# Interface edits to a minibinder against Burkholderia chorismate mutase

The starting design is a 63-residue minibinder that lays two helices and their connecting loop against chorismate mutase from Burkholderia. The structures and binding effects described here, however plausible, are computed predictions rather than measurements.

Target sequence: MSLNNLRQRIDALDDEIIERLGARLDLVREVAVLKQQSATPVMQPGRVDEVKARCRARGAPLELRGEFVDALYDLIIGEACRIEYEAMSGNE

Starting binder: SERERKRRQFLQDARDFAAYAKSSGNPVAREHNMDNARMAMRFALRAGGLPELTDEEIDEILA

Here is the predicted structure of the unmutated complex.
Amino acid sequence: MSLNNLRQRIDALDDEIIERLGARLDLVREVAVLKQQSATPVMQPGRVDEVKARCRARGAPLELRGEFVDALYDLIIGEACRIEYEAMSGNE
Amino acid sequence: SERERKRRQFLQDARDFAAYAKSSGNPVAREHNMDNARMAMRFALRAGGLPELTDEEIDEILA
């Protein structure tokens, strides 16, 4: 197994990660519509805690450090919330 | 009124985002979520028919 072969496989996984983040944001855009219809806040601290705890627990058997998963999801959740506000601006 | 209800909801969002940003150990995430707090405040001001504020003025309110 060559270094170039491993790099190609890592590139493919990076493509999958990016595609999954995009798919997640597509669902966030759908969530934004429902929240506007139901007067649900963009920021839901209980849900934020649930997502981070779930992802930390999912990462542990994969040997992902908890601090890493927390930092990653702080960014992912922050971007999701930014997208929700963006959707609200377009629907005014 | 509906506008007043929206203003209060967005103001609470802004406070919650500011608290979330302060709780993060990651400085990039802190700033990103402080930007969300500022956005929420702008929605609150708009819903209340209030003038726009600068980022610095918003940050002072949420400090």

The binder's first helix runs along the target's Pro41–Met43 loop and reaches target Tyr85. Its connecting loop sits by target Ala71 and Asp74, and its second helix follows the target helix that carries Gly78, Tyr85 and Met88. Each trial edits the binder and is compared with the baseline, the best design up to that point.

## Trial 1: N36Y

Binder Asn36, in the second helix, hydrogen-bonds to the backbone of target Gly78. The prediction flags N36Y for a large possible loss of affinity, and the baseline stays.

The variant cannot be placed reliably on the target. A short amide can approach the backbone exposed at a glycine, whereas a tyrosine ring is probably too bulky for that space.

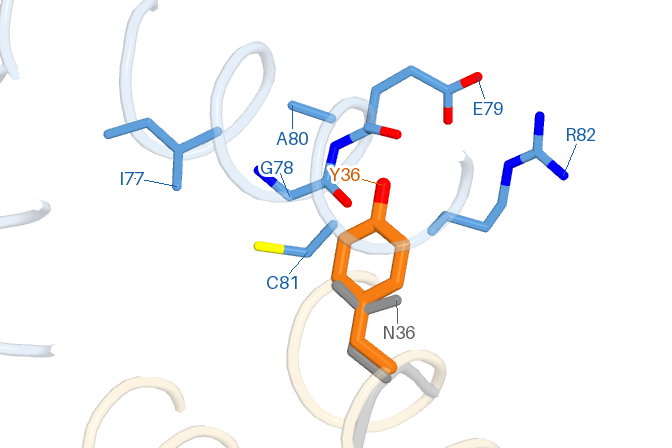
N36Y laid onto the baseline pose near target Gly78, Cys81 and Arg82, with the old side chain in gray, the new one in orange and target residues in blue. Dashes in these pictures mark polar contacts in a single prediction; the discussion ignores those that don't recur across predictions.

## Trial 2: F43L

Binder Phe43, late in the second helix, rests against target Tyr85 and Met88. In the F43L variant, predicted recognition of the target is about equal to that of the baseline, and the edit is not kept.

Leucine retains the contact with target Tyr85 but not Met88, and the salt bridge from binder Arg46 to target Glu92 disappears. A smaller hydrophobic side chain appears sufficient here.

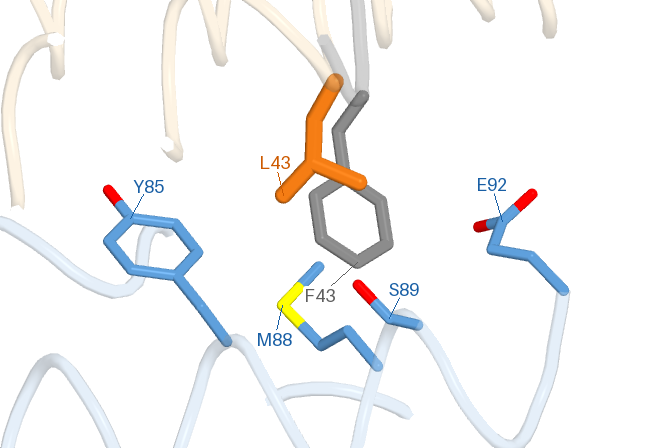
F43L with target Tyr85, Met88, Ser89 and Glu92.

## Trial 3: F10Y+F17L+S24D+F43Y

In the first helix, binder Phe10 touches target Met88, and binder Phe17 lies among target Val42, Met43, Cys81 and Tyr85. Binder Ser24 hydrogen-bonds from the loop to target Asp74, while binder Phe43 meets target Tyr85 and Met88. For this variant, the computed strength of binding shrinks sharply, and the edits are dropped.

No dependable pose emerges. Repulsion between the new aspartate and target Asp74 is a plausible cause, although no edit is isolated.

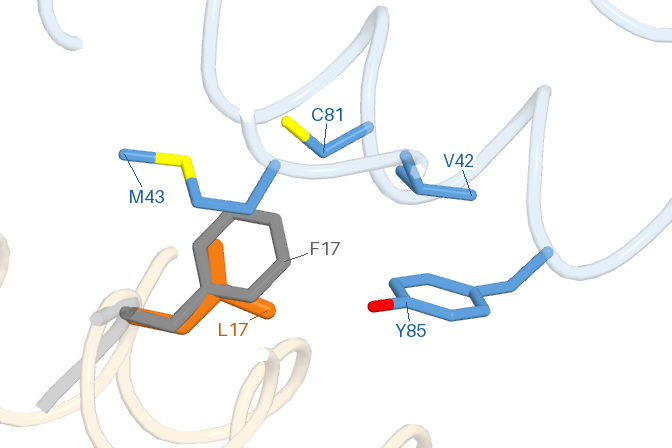
F17L with target Val42, Met43, Cys81 and Tyr85.

## Trial 4: A29I

Binder Ala29, early in the second helix, sits against target Asp74 and Leu75. The prediction marks A29I as probably neutral for affinity, so alanine stays.

Isoleucine additionally reaches target Ala71, but binder Tyr20 loses its hydrogen bond and packing with target Asp74. The gain and loss may cancel.

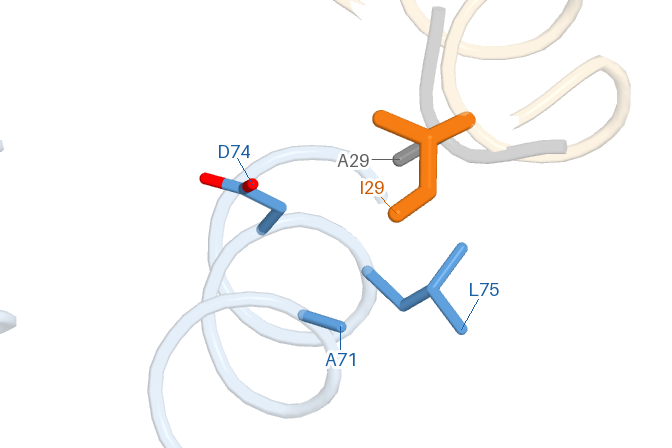
A29I with target Ala71, Asp74 and Leu75.

## Trial 5: F10I+D13N+F17Y+F43Y

Binder Asp13, in the first helix, touches target Met43 and hydrogen-bonds to target Tyr85. The edited phenylalanines together cover target Val42, Met43, Cys81, Tyr85 and Met88. In this variant, modelled recognition of the target is poorer than in the baseline, which is retained.

The binding geometry is too uncertain to supply an explanation. Removing a charge and adding hydroxyls around target Tyr85 could each disturb the fit.

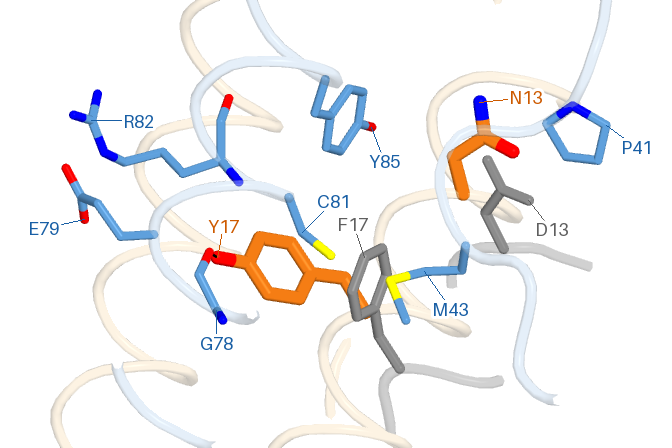
F17Y and D13N with target Pro41, Met43, Cys81 and Tyr85.

## Trial 6: H32Q

Binder His32, in the second helix, lies over target Gly78 and Glu79 and hydrogen-bonds to their backbone. For the H32Q variant, the expected strength of binding persists at about the same level, and the edit is not adopted.

Glutamine bonds instead to the backbone of target Leu75 and touches Leu75 and Gly78. Binder Tyr20 also trades target Asp74 for Pro45 and Asp49. The original hydrogen bonds of both binder residues therefore seem replaceable.

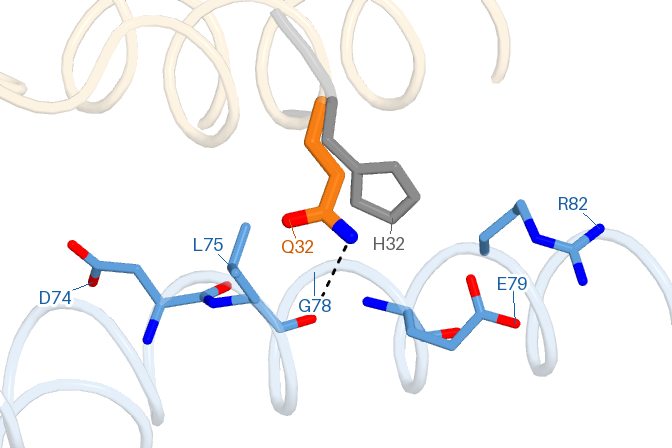
H32Q with target Leu75, Gly78 and Glu79.

## Trial 7: D16P+S24R+N33H+A40M

Binder Asp16 contacts target Met43 and Pro45, and binder Ala40 contacts target Tyr85. Binder Ser24 and Asn33 hydrogen-bond to the side chain and backbone of target Asp74, respectively. The combination is flagged for a large predicted loss of affinity and is discarded.

The model finds no convincing placement. Proline may distort the first helix, and the other, larger side chains may crowd the target, but these effects cannot be separated.

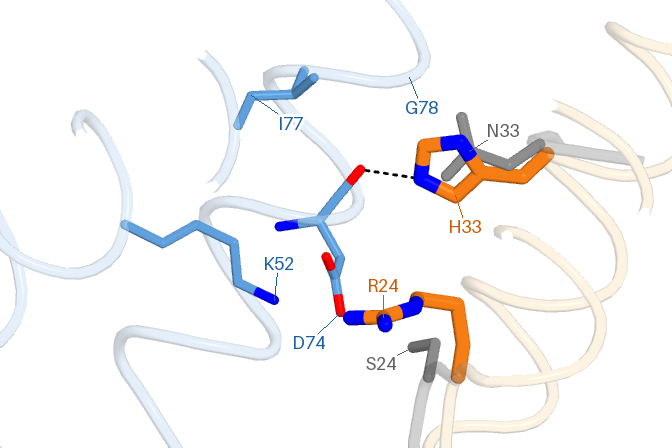
N33H and S24R with target Lys52, Asp74, Ile77 and Gly78.

## Trial 8: N33T+N36Y+F43Y+R46Y

Along the second helix, binder Asn33 and Asn36 bond to the target backbone at Asp74 and Gly78. Binder Phe43 covers target Tyr85 and Met88, and binder Arg46 pairs with target Glu92. Predicted recognition of the target is poorer in this variant, so the baseline stands.

Its pose is unresolved. N36Y, already unfavorable alone, is a likely contributor.

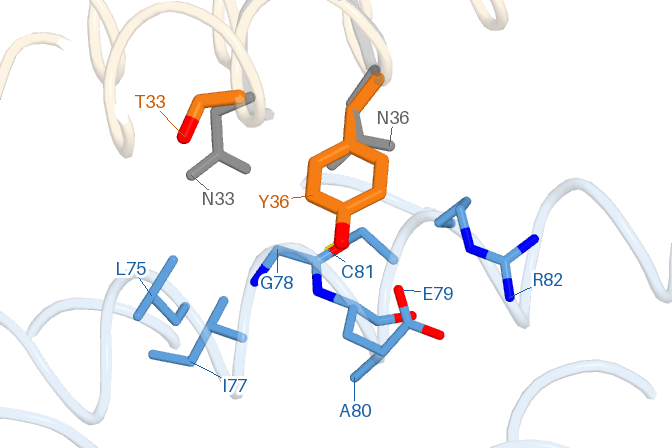
N36Y and N33T laid onto the baseline pose, with target Leu75, Gly78, Cys81 and Arg82.

## Trial 9: D13E

Binder Asp13 lies against target Met43 and hydrogen-bonds to target Tyr85. For the D13E variant, the predicted strength of binding grows greatly, and it becomes the baseline.

Glutamate preserves those contacts, reaches target Pro41 and hydrogen-bonds to the backbone of target Val42. The extra methylene probably lets the carboxylate bridge the target's loop and helix. Elsewhere, binder His32 gains a hydrogen bond to the side chain of target Glu79, and binder Asn36 meets target Arg82.

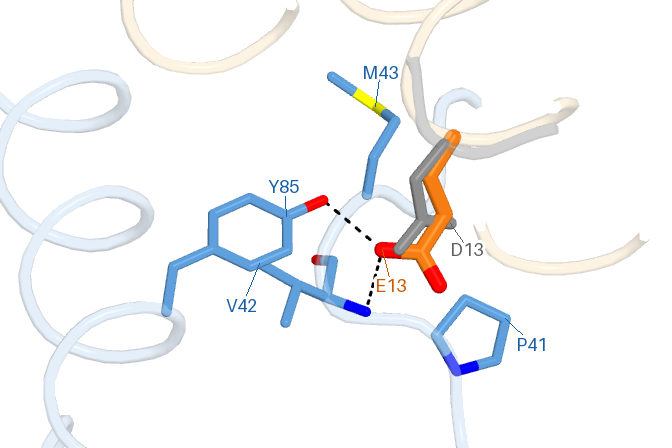
D13E with target Pro41, Val42, Met43 and Tyr85.

## Trial 10: E13Q+M39E+F43K+T54S

Binder Glu13 links the target loop to Tyr85. Binder Met39 touches target Tyr85 and Glu86, binder Phe43 touches target Tyr85, Met88 and Ser89, and binder Thr54, in a loop, has no lasting contact. The prediction flags a large possible loss of affinity, and these edits are rejected.

The binder shifts on the target. Its Gln13 only rests against target Tyr85, and the other new residues make no stable contact. Losing the bridge and putting charges on a hydrophobic patch may both contribute.

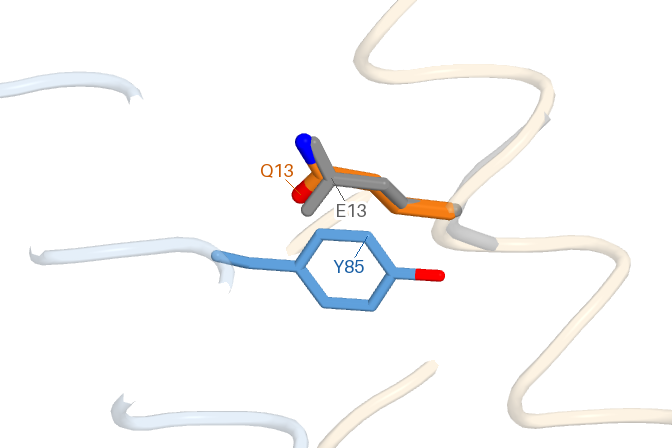
E13Q beside target Tyr85, with the baseline binder laid onto the variant's pose.

## Trial 11: Q9V+S24R+N33Y+N36T

Binder Gln9 touches target Pro41, and binder Ser24 and Asn33 bond to target Asp74. Binder Asn36 bonds to the backbone of target Gly78 and Arg82 and lies against Cys81 and Arg82. In this variant, computed recognition of the target is far poorer than in the baseline, which is unchanged.

No trustworthy pose is obtained. Replacing the small polar side chains that grip the target helix is a possible explanation.

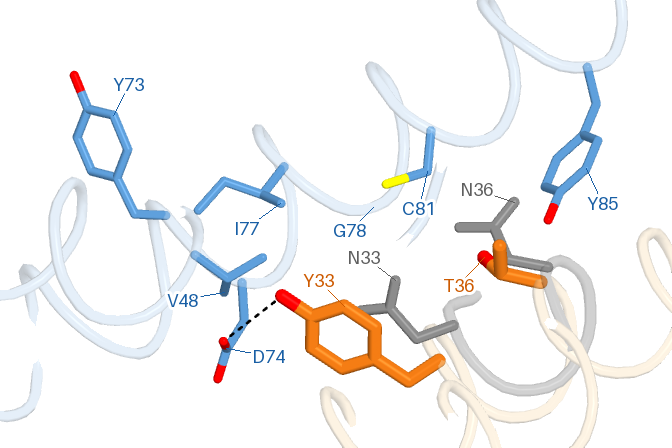
N36T and N33Y with target Asp74, Ile77, Gly78 and Cys81.

## Trial 12: F17Q+Y20F+H32F+M39R

Binder Phe17 contacts target Val42, Met43, Cys81 and Tyr85, while binder Tyr20 touches target Met43 and Val48 and bonds to Asp74. Binder His32 bonds to target Gly78 and Glu79, and binder Met39 meets target Tyr85 and Glu86. For this variant, the modelled strength of binding grows, and all four edits join D13E in the baseline.

Binder Gln17 touches target Met43 and hydrogen-bonds to target Tyr85. Binder Phe20 gives up the hydroxyl bond but extends its packing to target Ile77. Binder Phe32 covers target Leu75, Gly78 and Glu79, and binder Arg39 lies along target Arg82 and Tyr85. Broader nonpolar packing may outweigh the lost hydrogen bonds, but the credit belongs to the group.

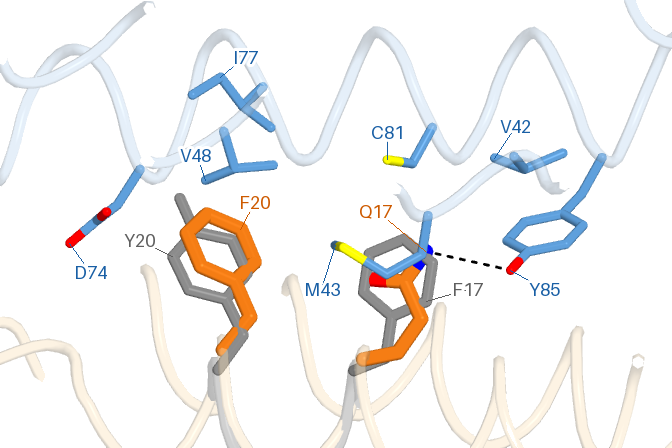
Y20F and F17Q with target Met43, Val48, Asp74, Ile77 and Tyr85.

## Trial 13: Q9F

Binder Gln9, in the first helix, rests on target Pro41. The prediction marks Q9F as making little difference to affinity, and glutamine stays.

Phenylalanine touches the same proline, and binder Glu13 gains a bond to the backbone of target Met43. The ring finds no new partner, which may explain the lack of benefit.

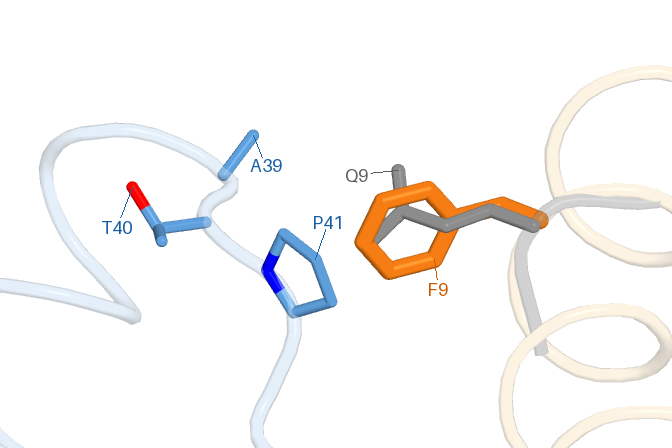
Q9F with target Ala39, Thr40 and Pro41.

## Trial 14: N36Q

Binder Asn36 now bonds to the backbone of target Gly78 and nestles against Cys81, Arg82 and Tyr85. In the N36Q variant, predicted recognition of the target is poorer than in the baseline, so asparagine is retained.

Glutamine keeps only the contact with target Arg82, which binder Arg39 no longer touches. Because the amide is conserved, the likely problem is excess length.

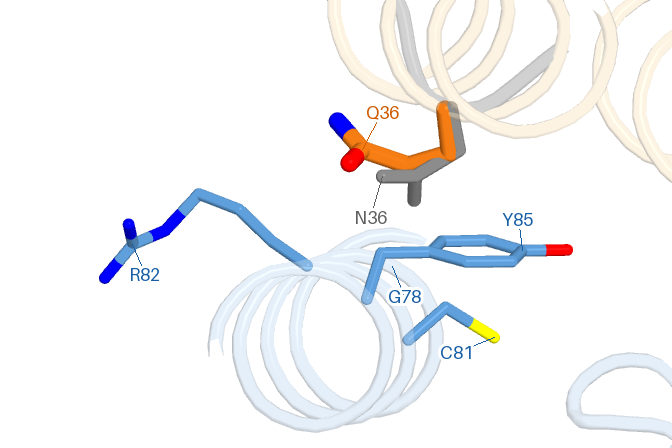
N36Q with target Gly78, Cys81, Arg82 and Tyr85.

## Trial 15: A29S+F32Y+A40G+R46M

Binder Ala29 touches target Leu75, and binder Phe32 covers target Leu75, Gly78 and Glu79. Binder Ala40 meets target Tyr85, while binder Arg46 only grazes target Glu92. For this variant, the expected strength of binding shrinks greatly, and the baseline stays.

Serine and tyrosine preserve the packing, and tyrosine adds a hydrogen bond to target Glu79. Glycine scarcely reaches target Tyr85, and methionine has no persistent contact. These modest changes do not fully explain the loss, though glycine and serine may also weaken the second helix.

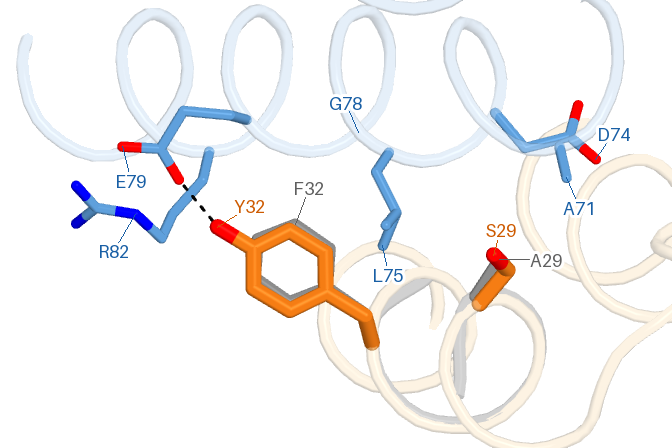
F32Y and A29S with target Leu75, Gly78 and Glu79.

## Trial 16: E13P+D16P+A29I+R46K

Binder Glu13 touches target Pro41 and bridges target Val42 and Tyr85, while binder Asp16 contacts target Met43 and Pro45. Binder Ala29 meets target Leu75, and binder Arg46 brushes target Glu92. The set is flagged for a large predicted loss of affinity and is not carried forward.

The variant has no reliable placement. The prolines probably disrupt the first helix, and one also removes the bridging carboxylate.

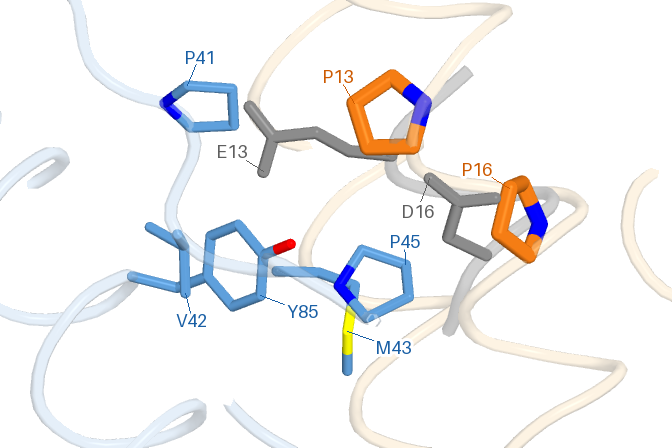
E13P and D16P laid onto the baseline pose, with target Pro41, Val42, Met43, Pro45 and Tyr85.

## The design with D13E+F17Q+Y20F+H32F+M39R

The best design combines the edits of trials 9 and 12. It is predicted to bind far better than the start, and its interface is modelled with confidence.

Final binder: SERERKRRQFLQEARDQAAFAKSSGNPVAREFNMDNARRAMRFALRAGGLPELTDEEIDEILA

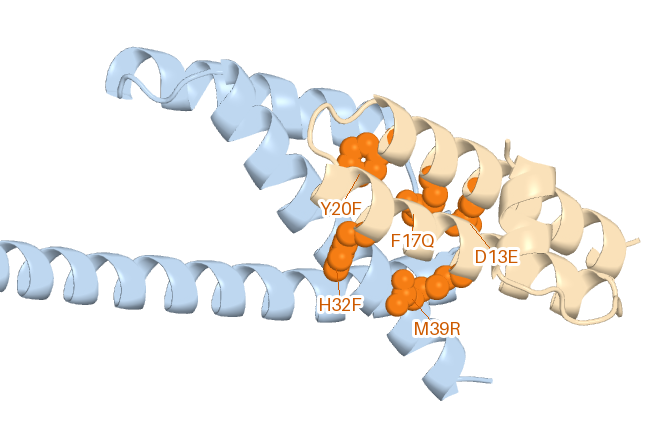
The whole final complex, with the target in pale blue, the binder in pale orange and side chains that differ from the start as orange spheres.

The predictions favor a binder that ties the target's Pro41–Met43 loop to Tyr85 while fitting closely along the target helix. Side-chain length gives the clearest evidence: binder position 13 prefers glutamate to the shorter aspartate, whereas position 36 prefers asparagine to the larger glutamine or tyrosine. Each preferred residue hydrogen-bonds to the target backbone.

Phenylalanines at binder positions 20 and 32, glutamine at 17 and arginine at 39 are favored as a set. Position 43 accepts either phenylalanine or leucine against target Tyr85, and positions 9 and 29 tolerate larger hydrophobic residues without clear benefit.

On the weaker evidence of combined edits, the predictions favor keeping binder Ser24 and Asn33 small and polar beside target Asp74. They also argue against proline or glycine in the contacting helices, and against lysine at binder position 43 together with glutamate at 39.